Nanobody substitutions against an antibiotic biosynthesis monooxygenase

The target was an antibiotic biosynthesis monooxygenase from Alphaproteobacteria.

Target sequence: MYIAMNRFKVIKGMEAEFEEVWRNRPRNLHEMEGYVSFNLLKGATAEDHTLYSSHTVWQTQENFVAWTKSQQFRDSHKGAGDRKPMFLGHPNFEGFESVEGVG

Starting nanobody, numbered sequentially along the chain: EVQLVESGGGTVQPGGSLRLSCEVSGTGFNIILTGWDRQAPGKQRELVATIFKDGSTLYADSVKGRFAISRDKDKNTVYLEMNNLKPEDTAVYYCDVLSQGPGSDRFTGSWGQGTQVTVSS

The predicted pose of the binder on its target:
């Protein structure tokens, strides 16, 4: 499996606002070949932020790349860039492949 | 904004080789992956090769062992070395980039105008 995590350092005090944006976001990931699951994860609170991560599971890394080039991806990413920033800097992407026989 | 300039396309005989180049420029963006897609006349666009920021690579089955993607960090350039070319490799090849910008919780996909590769006997 391939796990795509996109981490956000959400500005303290904006947690509820950030979560509401994601709660109301239309998603069409389930239409994609190899899609397994999606969750928004809330992590620890640091001095200047609360850590969040999107957590998307794909059967393969190729499925993730195919999604990034799909119409579903373009449709779900419309309207980006017009919001007041709710997190510090840019998001941080990390990809993980599951280790065979561990889990 | 991320900018892409492709080069290196052309016409070769079967069994020949070509090197495609994609120069990626822009500031303030985190580049997650860069790759090459292709589209032959009357066919759907397909993935050819992808290189991630960490250096890991993916290839379409049809090009494995013949094509190699690489990155020159000093020049912000991604290359596709194409060896043992076949007529079925004839297509317009597009460089593409997946990136993240400040203040946006979405990925941004960008692609070039394409470069023609023709393999003819």
């Amino acid at each position: 499996m391939y796990i795509a995590m996109n981490r956000f350092k959400v500005i303290k005090g904006m947690e509820a606002e950030f979560e509401e944006v994601w709660r109301n976001r239309p998603r069409n990931l389930h239409e994609m070949e190899g899609y397994v699951s999606f969750n928004l994860l809330k992590g620890a609170t640091a001095e200047d932020h609360t850590l969040y991560s999107s957590h998307t599971v794909w059967q393969t890394q190729e499925n993730f790349v195919a999604w990034t080039k799909s119409q579903q991806f373009r449709d779900s990413h419309k309207g980006a860039g017009d919001r007041k920033p709710m997190f510090l800097g840019h998001p941080n992407f990390e990809g993980f492949e599951s280790v065979e026989g561990v889990g | 904004e991320v900018q892409l300039v492709e080069s290196g396309g052309g016409t070769v005989q079967p069994g020949g080789s070509l090197r495609l180049s994609c120069e990626v420029s822009g500031t303030g963006f985190n580049i997650i992956l860069t790759g090459w897609d292709r589209q032959a006349p009357g066919k759907q666009r397909e993935l050819v090769a992808t290189i991630f920021k960490d250096g890991s690579t993916l290839y379409a089955d049809s090009v494995k062992g013949r094509f190699a993607i690489s990155r020159d960090k000093d020049k912000n350039t991604v290359y596709l070395e194409m060896n043992n070319l076949k007529p079925e490799d004839t297509a317009v090849y597009y460089c593409d980039v997946l990136s993240q910008g400040p203040g946006s919780d979405r990925f941004t996909g960008s692609w070039g105008q394409g470069t023609q590769v023709t393999v003819s006997s």

All structures and binding outcomes here were computed, and none was measured in an experiment.

The first mutant carried D105E in the nanobody's CDR3, where D105 lay against target F8 and F87 and formed a salt bridge with target R25. Predicted binding was essentially unchanged, so the starting design remained the current lead. E105 kept both aromatic contacts and paired with target R83 instead, apparently trading one arginine for another.

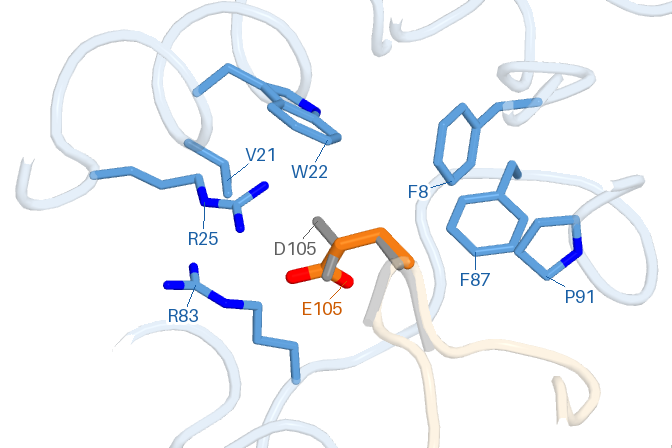
D105E near target F8, R25, R83 and F87, with the old side chain in gray, the new one in orange and target residues in blue. In every panel, a dashed line is a polar contact in that particular model; only those that persist from model to model count as bonds in the text.

The next mutant combined I32M in CDR1, F52V in CDR2 and G103M in CDR3. I32 had touched target F93, F52 had covered target Q61, F64 and V65, and G103 had shared a backbone hydrogen bond with target G89. It underperformed badly in silico. The complex could not be modelled reliably, leaving no new contacts to assign the loss to any one substitution.

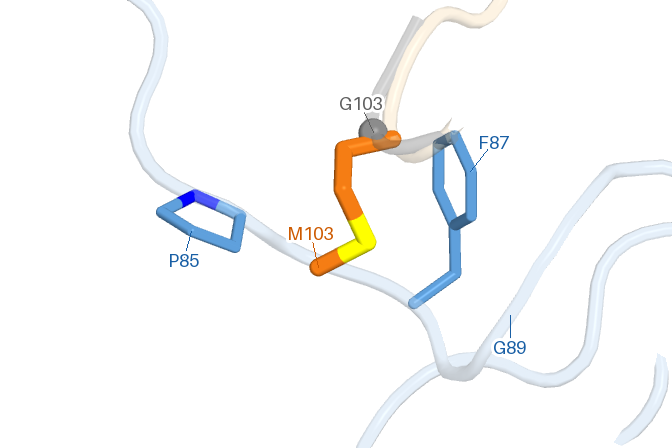
G103M beside target P85, F87 and G89.

L33I altered a CDR1 leucine that only grazed target F64 and V65. The mutant was level with the current lead in silico. I33 settled against target F64, but rearranging a small hydrophobic side chain seemed to add little.

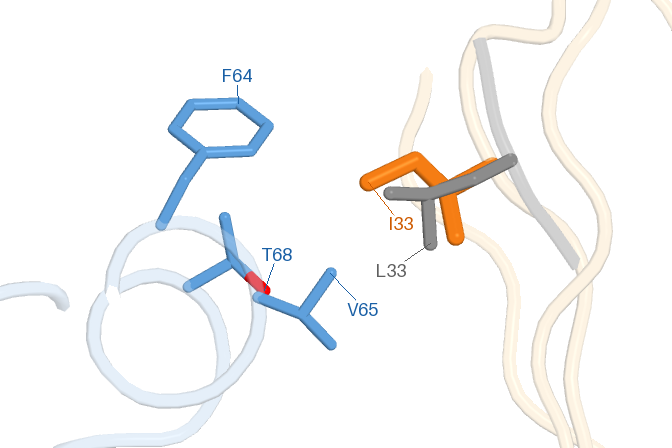
L33I with target F64, V65 and T68.

G103Y, D105E and R106D came together in CDR3. Alongside the G103 and D105 contacts already described, R106 had touched target H77 and A80, hydrogen-bonded to the backbone of target S76 and pressed against the like-charged target R25. Predicted binding hardly moved. D106 formed a salt bridge with target R25 and a hydrogen bond with target H77, and Y103 met target P85. However, E105 loosened and nanobody F107 lost its backbone hydrogen bond to target H77, perhaps cancelling the better charge match.

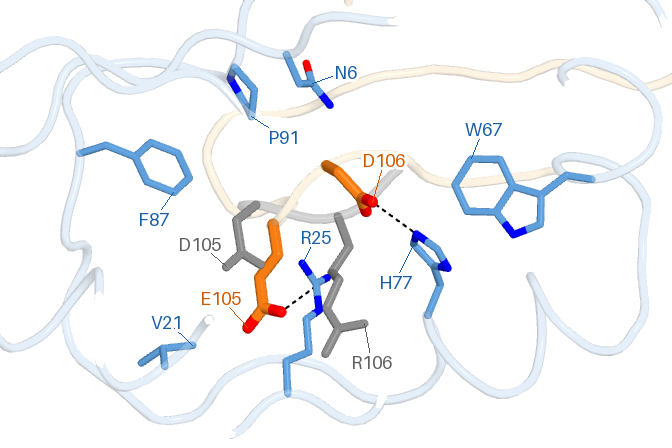
R106D and D105E near target R25, H77 and F87.

L33Y placed a tyrosine where leucine had skimmed target F64 and V65. This substitution was predicted to strengthen binding, and the mutant became the current lead. Y33 lay against target V65 and K69 and hydrogen-bonded to target T68, while nanobody S56 gained a hydrogen bond to target Q61 and nanobody L98 reached target F64. The ring probably covered helix surface that leucine and isoleucine could not, with its hydroxyl offering a polar anchor.

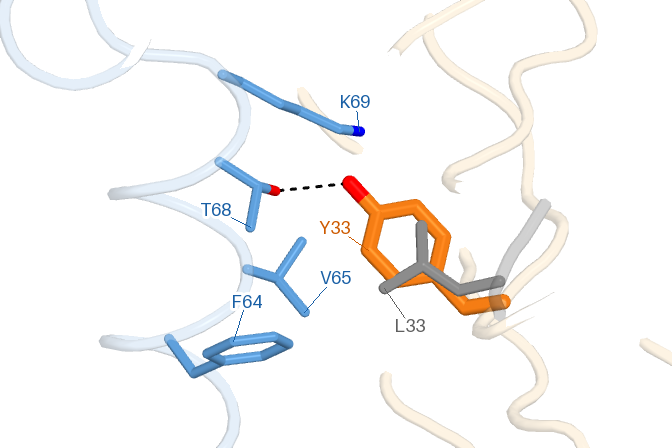
L33Y with target F64, V65, T68 and K69.

G103Y and D105E were then combined with G109I, also in CDR3. In the current lead, G103 bonded to the backbone of target G89, D105 touched target F8 and F87 and paired with target R25 and R83, and G109 had no consistent partner. The mutant outperformed in silico and became the current lead, carrying all three substitutions forward with Y33. Y103 met target P85, E105 touched target F8 and W22 while pairing with target R83, and I109 reached target F73. Replacing glycines with larger side chains plausibly buried more hydrophobic surface, although no mutant isolated the source of the gain.

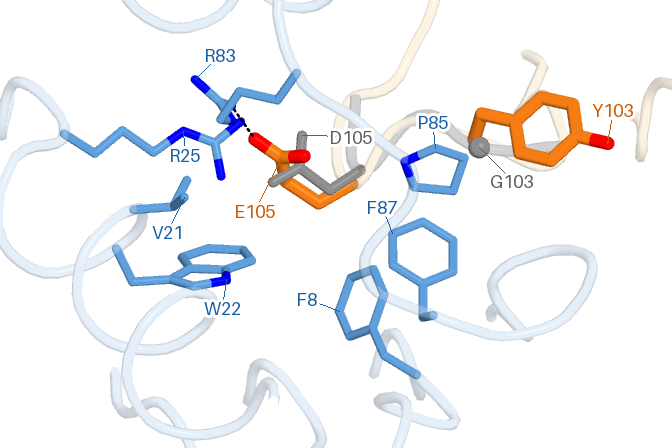
D105E and G103Y near target F8, W22, R83 and P85.

Another mutant joined G28L and Y33W in CDR1 with L98I in CDR3. G28 had made a backbone hydrogen bond to target H90, Y33 had spanned target F64, V65 and K69 while bonding to target T68, and L98 had touched target F64 and T68. The set was predicted to weaken binding sharply. L28 lost the bond to target H90, W33 touched target T68 without bonding to it, and I98 shifted from target F64 toward F73. Hydrophobic bulk apparently could not replace the original fit, but the effects were inseparable.

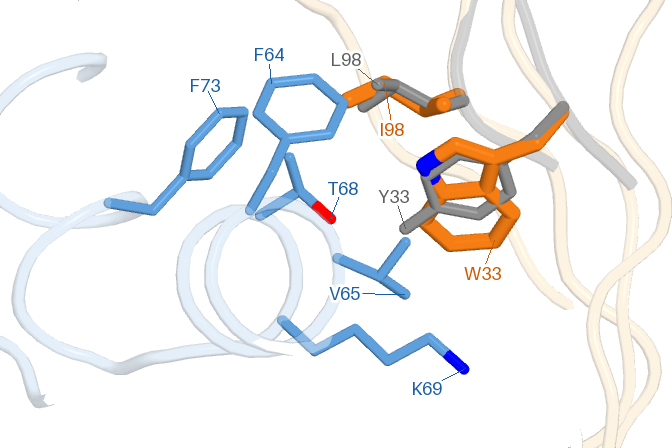
Y33W and L98I with target F64, V65, T68, K69 and F73.

T34M changed a CDR1 residue with no lasting target contact. It made no appreciable difference to predicted binding. M34 also stayed clear of the target, which likely explained the indifference.

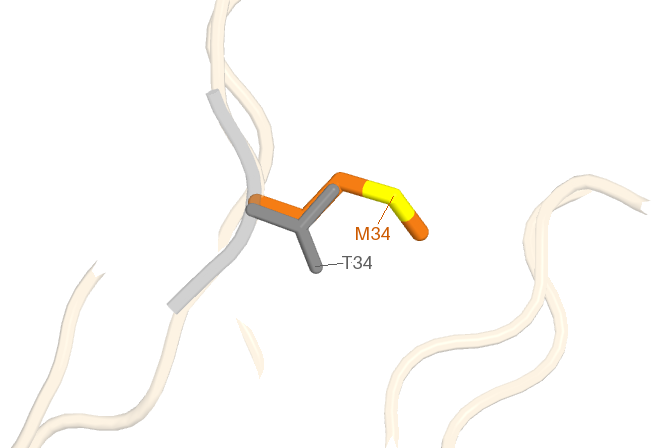
T34M, with no target residue close enough to draw.

P102E, R106Y and F107M formed one CDR3 mutant. P102 had touched target H90, and R106 had contacted target H77 and the K78 backbone, close to target R25 and R83. F107 had nestled among target N6, W67, F73 and F93, its backbone bonded to target H77. In silico, the mutant matched the current lead. E102 retained target H90, Y106 lay against target R25, H77 and G79, and M107 kept only target W67 and F73. Relief of charge repulsion may have offset the reduced contact at 107.

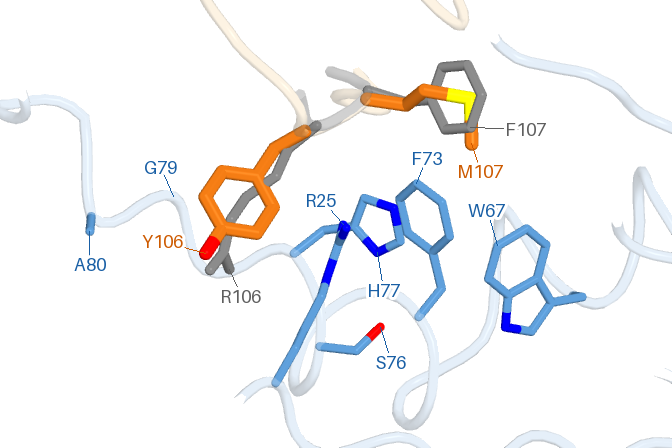
R106Y and F107M near target R25, W67, F73, H77 and G79.

L98P replaced the leucine resting on target F64 and T68. Binding was predicted to weaken greatly. P98 held no stable target contact, and nanobody F107 lost target W67. Proline probably both removed a hydrophobic support and distorted the base of CDR3, since it restricts the backbone and lacks an amide hydrogen.

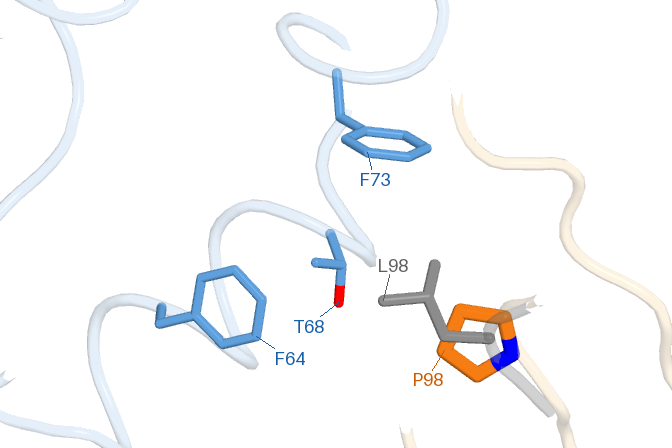
L98P with target F64, T68 and F73.

G101N added a side chain where CDR3 brushed target H90 and P91. The computed outcome was comparable to the current lead. N101 made only glancing contact with those residues and target F87, suggesting room for asparagine but no firm partner.

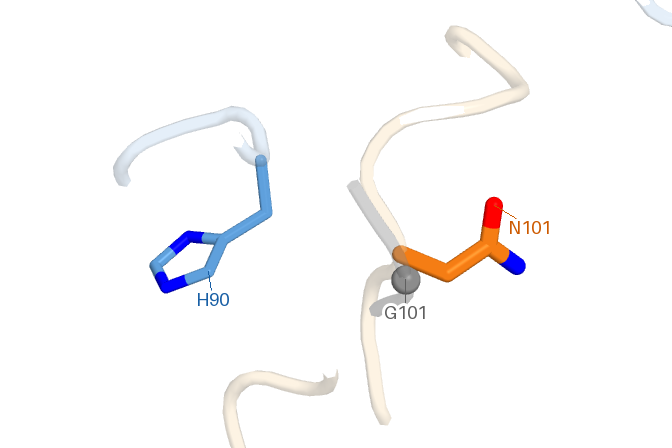
G101N beside target H90.

F52S removed the CDR2 ring that covered target Q61, F64 and V65. This mutant underperformed in silico. S52 hydrogen-bonded to target Q61 but left the hydrophobic pair, and nanobody Y33 also lost target F64. The new bond seemed a poor exchange for that buried surface.

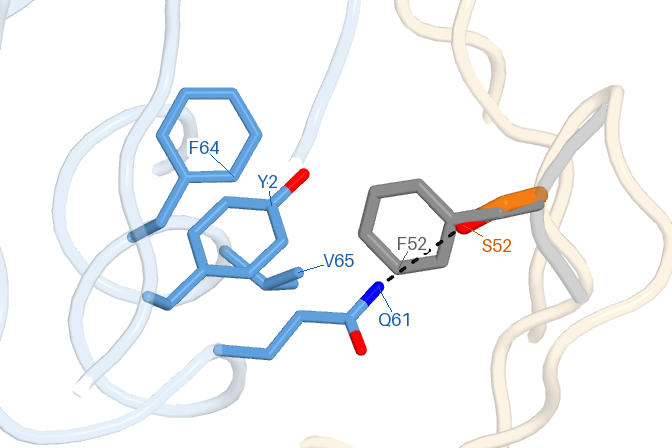
F52S with target Y2, Q61, F64 and V65.

P102L exchanged the CDR3 proline lying against target H90. Predicted binding held steady. L102 touched target G89 as well as H90, yet the extra contact brought no clear benefit, suggesting a permissive position.

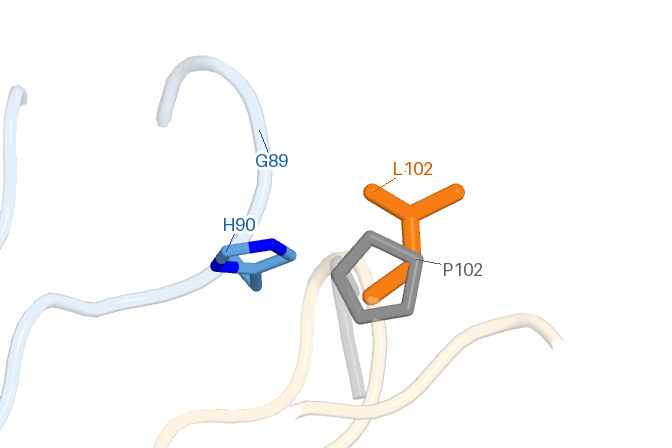
P102L with target G89 and H90.

G28S altered the CDR1 glycine whose backbone bonded to target H90. The mutant neither outperformed nor underperformed in silico. S28 preserved the bond, presumably because a small side chain left the backbone in place.

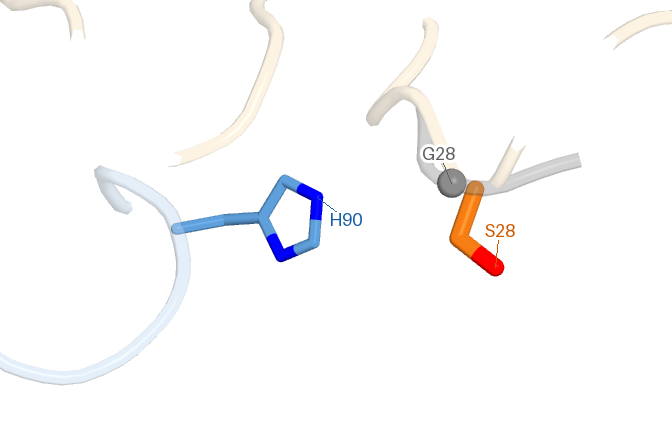
G28S beside target H90.

S56Y and L58D in CDR2 accompanied L98K. S56 had hydrogen-bonded to target Q61, L58 had rested on target Q61, E62 and V65, and L98 on target F64 and T68. A large weakening of binding was predicted, and no dependable binding arrangement emerged. An aspartate near target E62 or a lysine against target F64 could have been costly, but these remained conjectures.

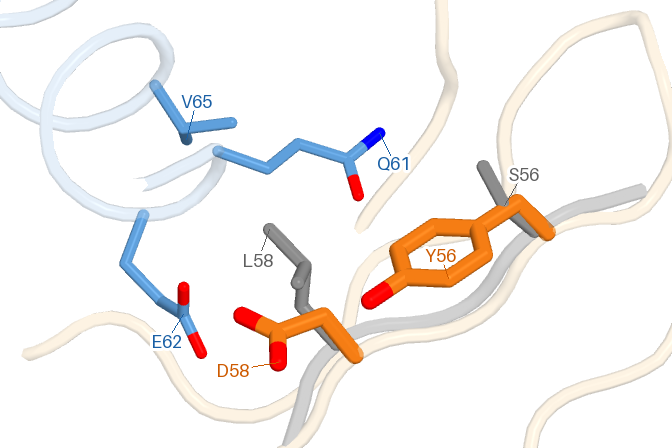
L58D and S56Y near target Q61, E62 and V65, with the mutant superimposed on the earlier design's pose.

Y33S and L98N were combined with T50E in CDR2. Y33 and L98 had covered the target helix around F64 and T68, while T50 scarcely reached target V65. The mutant underperformed by a wide margin in silico. S33 lost contact, E50 formed a salt bridge with target K69, and N98 hydrogen-bonded to target T68 but left F64. The polar gains apparently could not repay the lost hydrophobic cover.

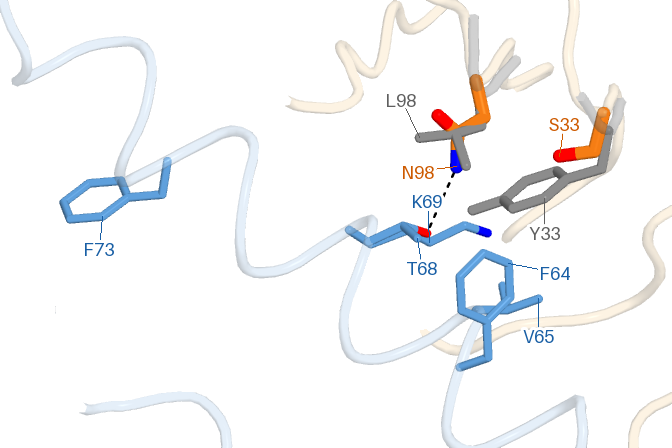
Y33S and L98N with target F64, V65, T68, K69 and F73.

F52H, L98T and I109S changed the side chains that met target Q61, F64 and V65, target F64 and T68, and target F73, respectively. Together they were predicted to weaken binding severely. H52 merely skirted target F93, T98 bonded to target T68, and S109 bonded to the backbone of target T68 and to target R74. Nanobody Y33 lost its hold on target T68 and K69, suggesting that the interface had shifted once these hydrophobic supports were gone.

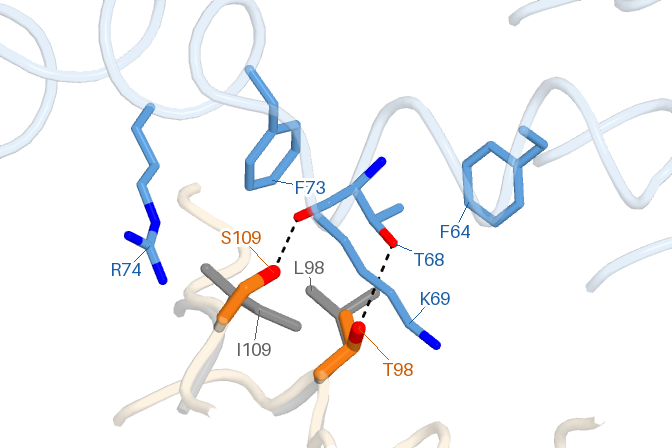
I109S and L98T with target F64, T68, K69, F73 and R74.

F52N, Y103R and F107I replaced aromatic residues: F52 over target Q61, F64 and V65, Y103 on target P85, and F107 among target N6, W67, F73 and F93. The mutant underperformed the current lead in silico. N52 kept only a hydrogen bond to target Q61, R103 still touched target P85, and I107 retained target F73 and F93. The resemblance to F52S suggested that position 52 contributed, though the other substitutions may have too.

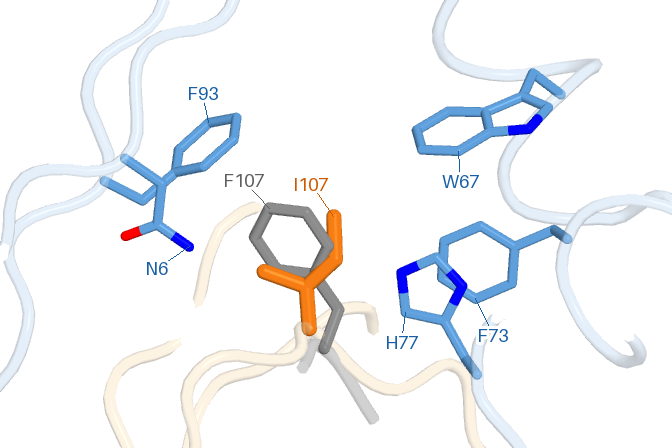
F107I with target N6, W67, F73, H77 and F93.

Y33F, L98D and S104V came together. Y33 had bonded to target T68, L98 had touched target F64 and T68, and S104 in CDR3 had lightly met target F87 and P91. Predicted binding weakened substantially. F33 stayed on the helix without the hydrogen bond, D98 bonded to target T68 but left F64, and V104 remained peripheral. Placing a charge beside hydrophobic surface was a plausible cause, as was losing the tyrosine hydroxyl.

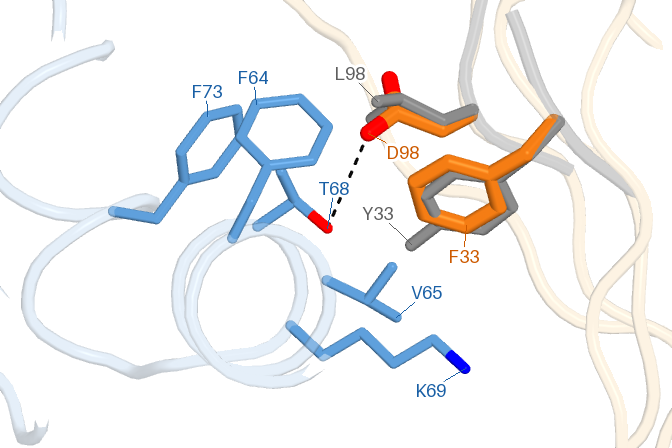
Y33F and L98D with target F64, V65, T68, K69 and F73.

The best design overall carried L33Y, G103Y, D105E and G109I. It far outperformed the starting nanobody in silico, and its interface was modelled with confidence.

Final sequence: EVQLVESGGGTVQPGGSLRLSCEVSGTGFNIIYTGWDRQAPGKQRELVATIFKDGSTLYADSVKGRFAISRDKDKNTVYLEMNNLKPEDTAVYYCDVLSQGPYSERFTISWGQGTQVTVSS

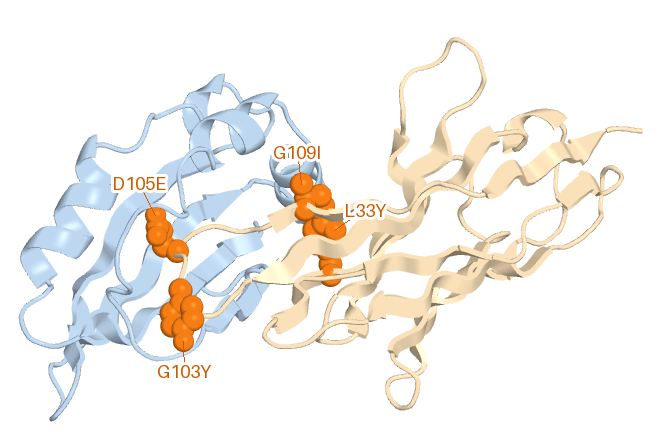
The final complex, with the target in pale blue, the nanobody in pale orange and side chains that differ from the start as orange spheres.

The predictions favored hydrophobic cover over the target's helical surface at F64, V65, T68 and F73. The clearest preferences were for nanobody tyrosine at 33, able to hydrogen-bond to target T68, phenylalanine at 52 and leucine at 98. Every mutant that changed 52 or 98 underperformed in silico, although only F52S and L98P were tested alone. Nanobody D37 and D96 supplied salt bridges to target K69, but were never varied.

In CDR3, the predictions favored Y103, E105 and I109 as a group, providing a ring against target P85, an acid near target R83 and an aliphatic side chain on target F73. Nanobody F107 occupied the site lined by target W67, F73 and F93, where methionine was tolerated in one combination. Positions 34, 101 and 102 accepted the substitutions tried without predicted gain, and 28 accepted serine. The predictions argued against proline at 98 and against trading hydrophobic contact with the target helix for polar or charged side chains, even when those made new hydrogen bonds or salt bridges.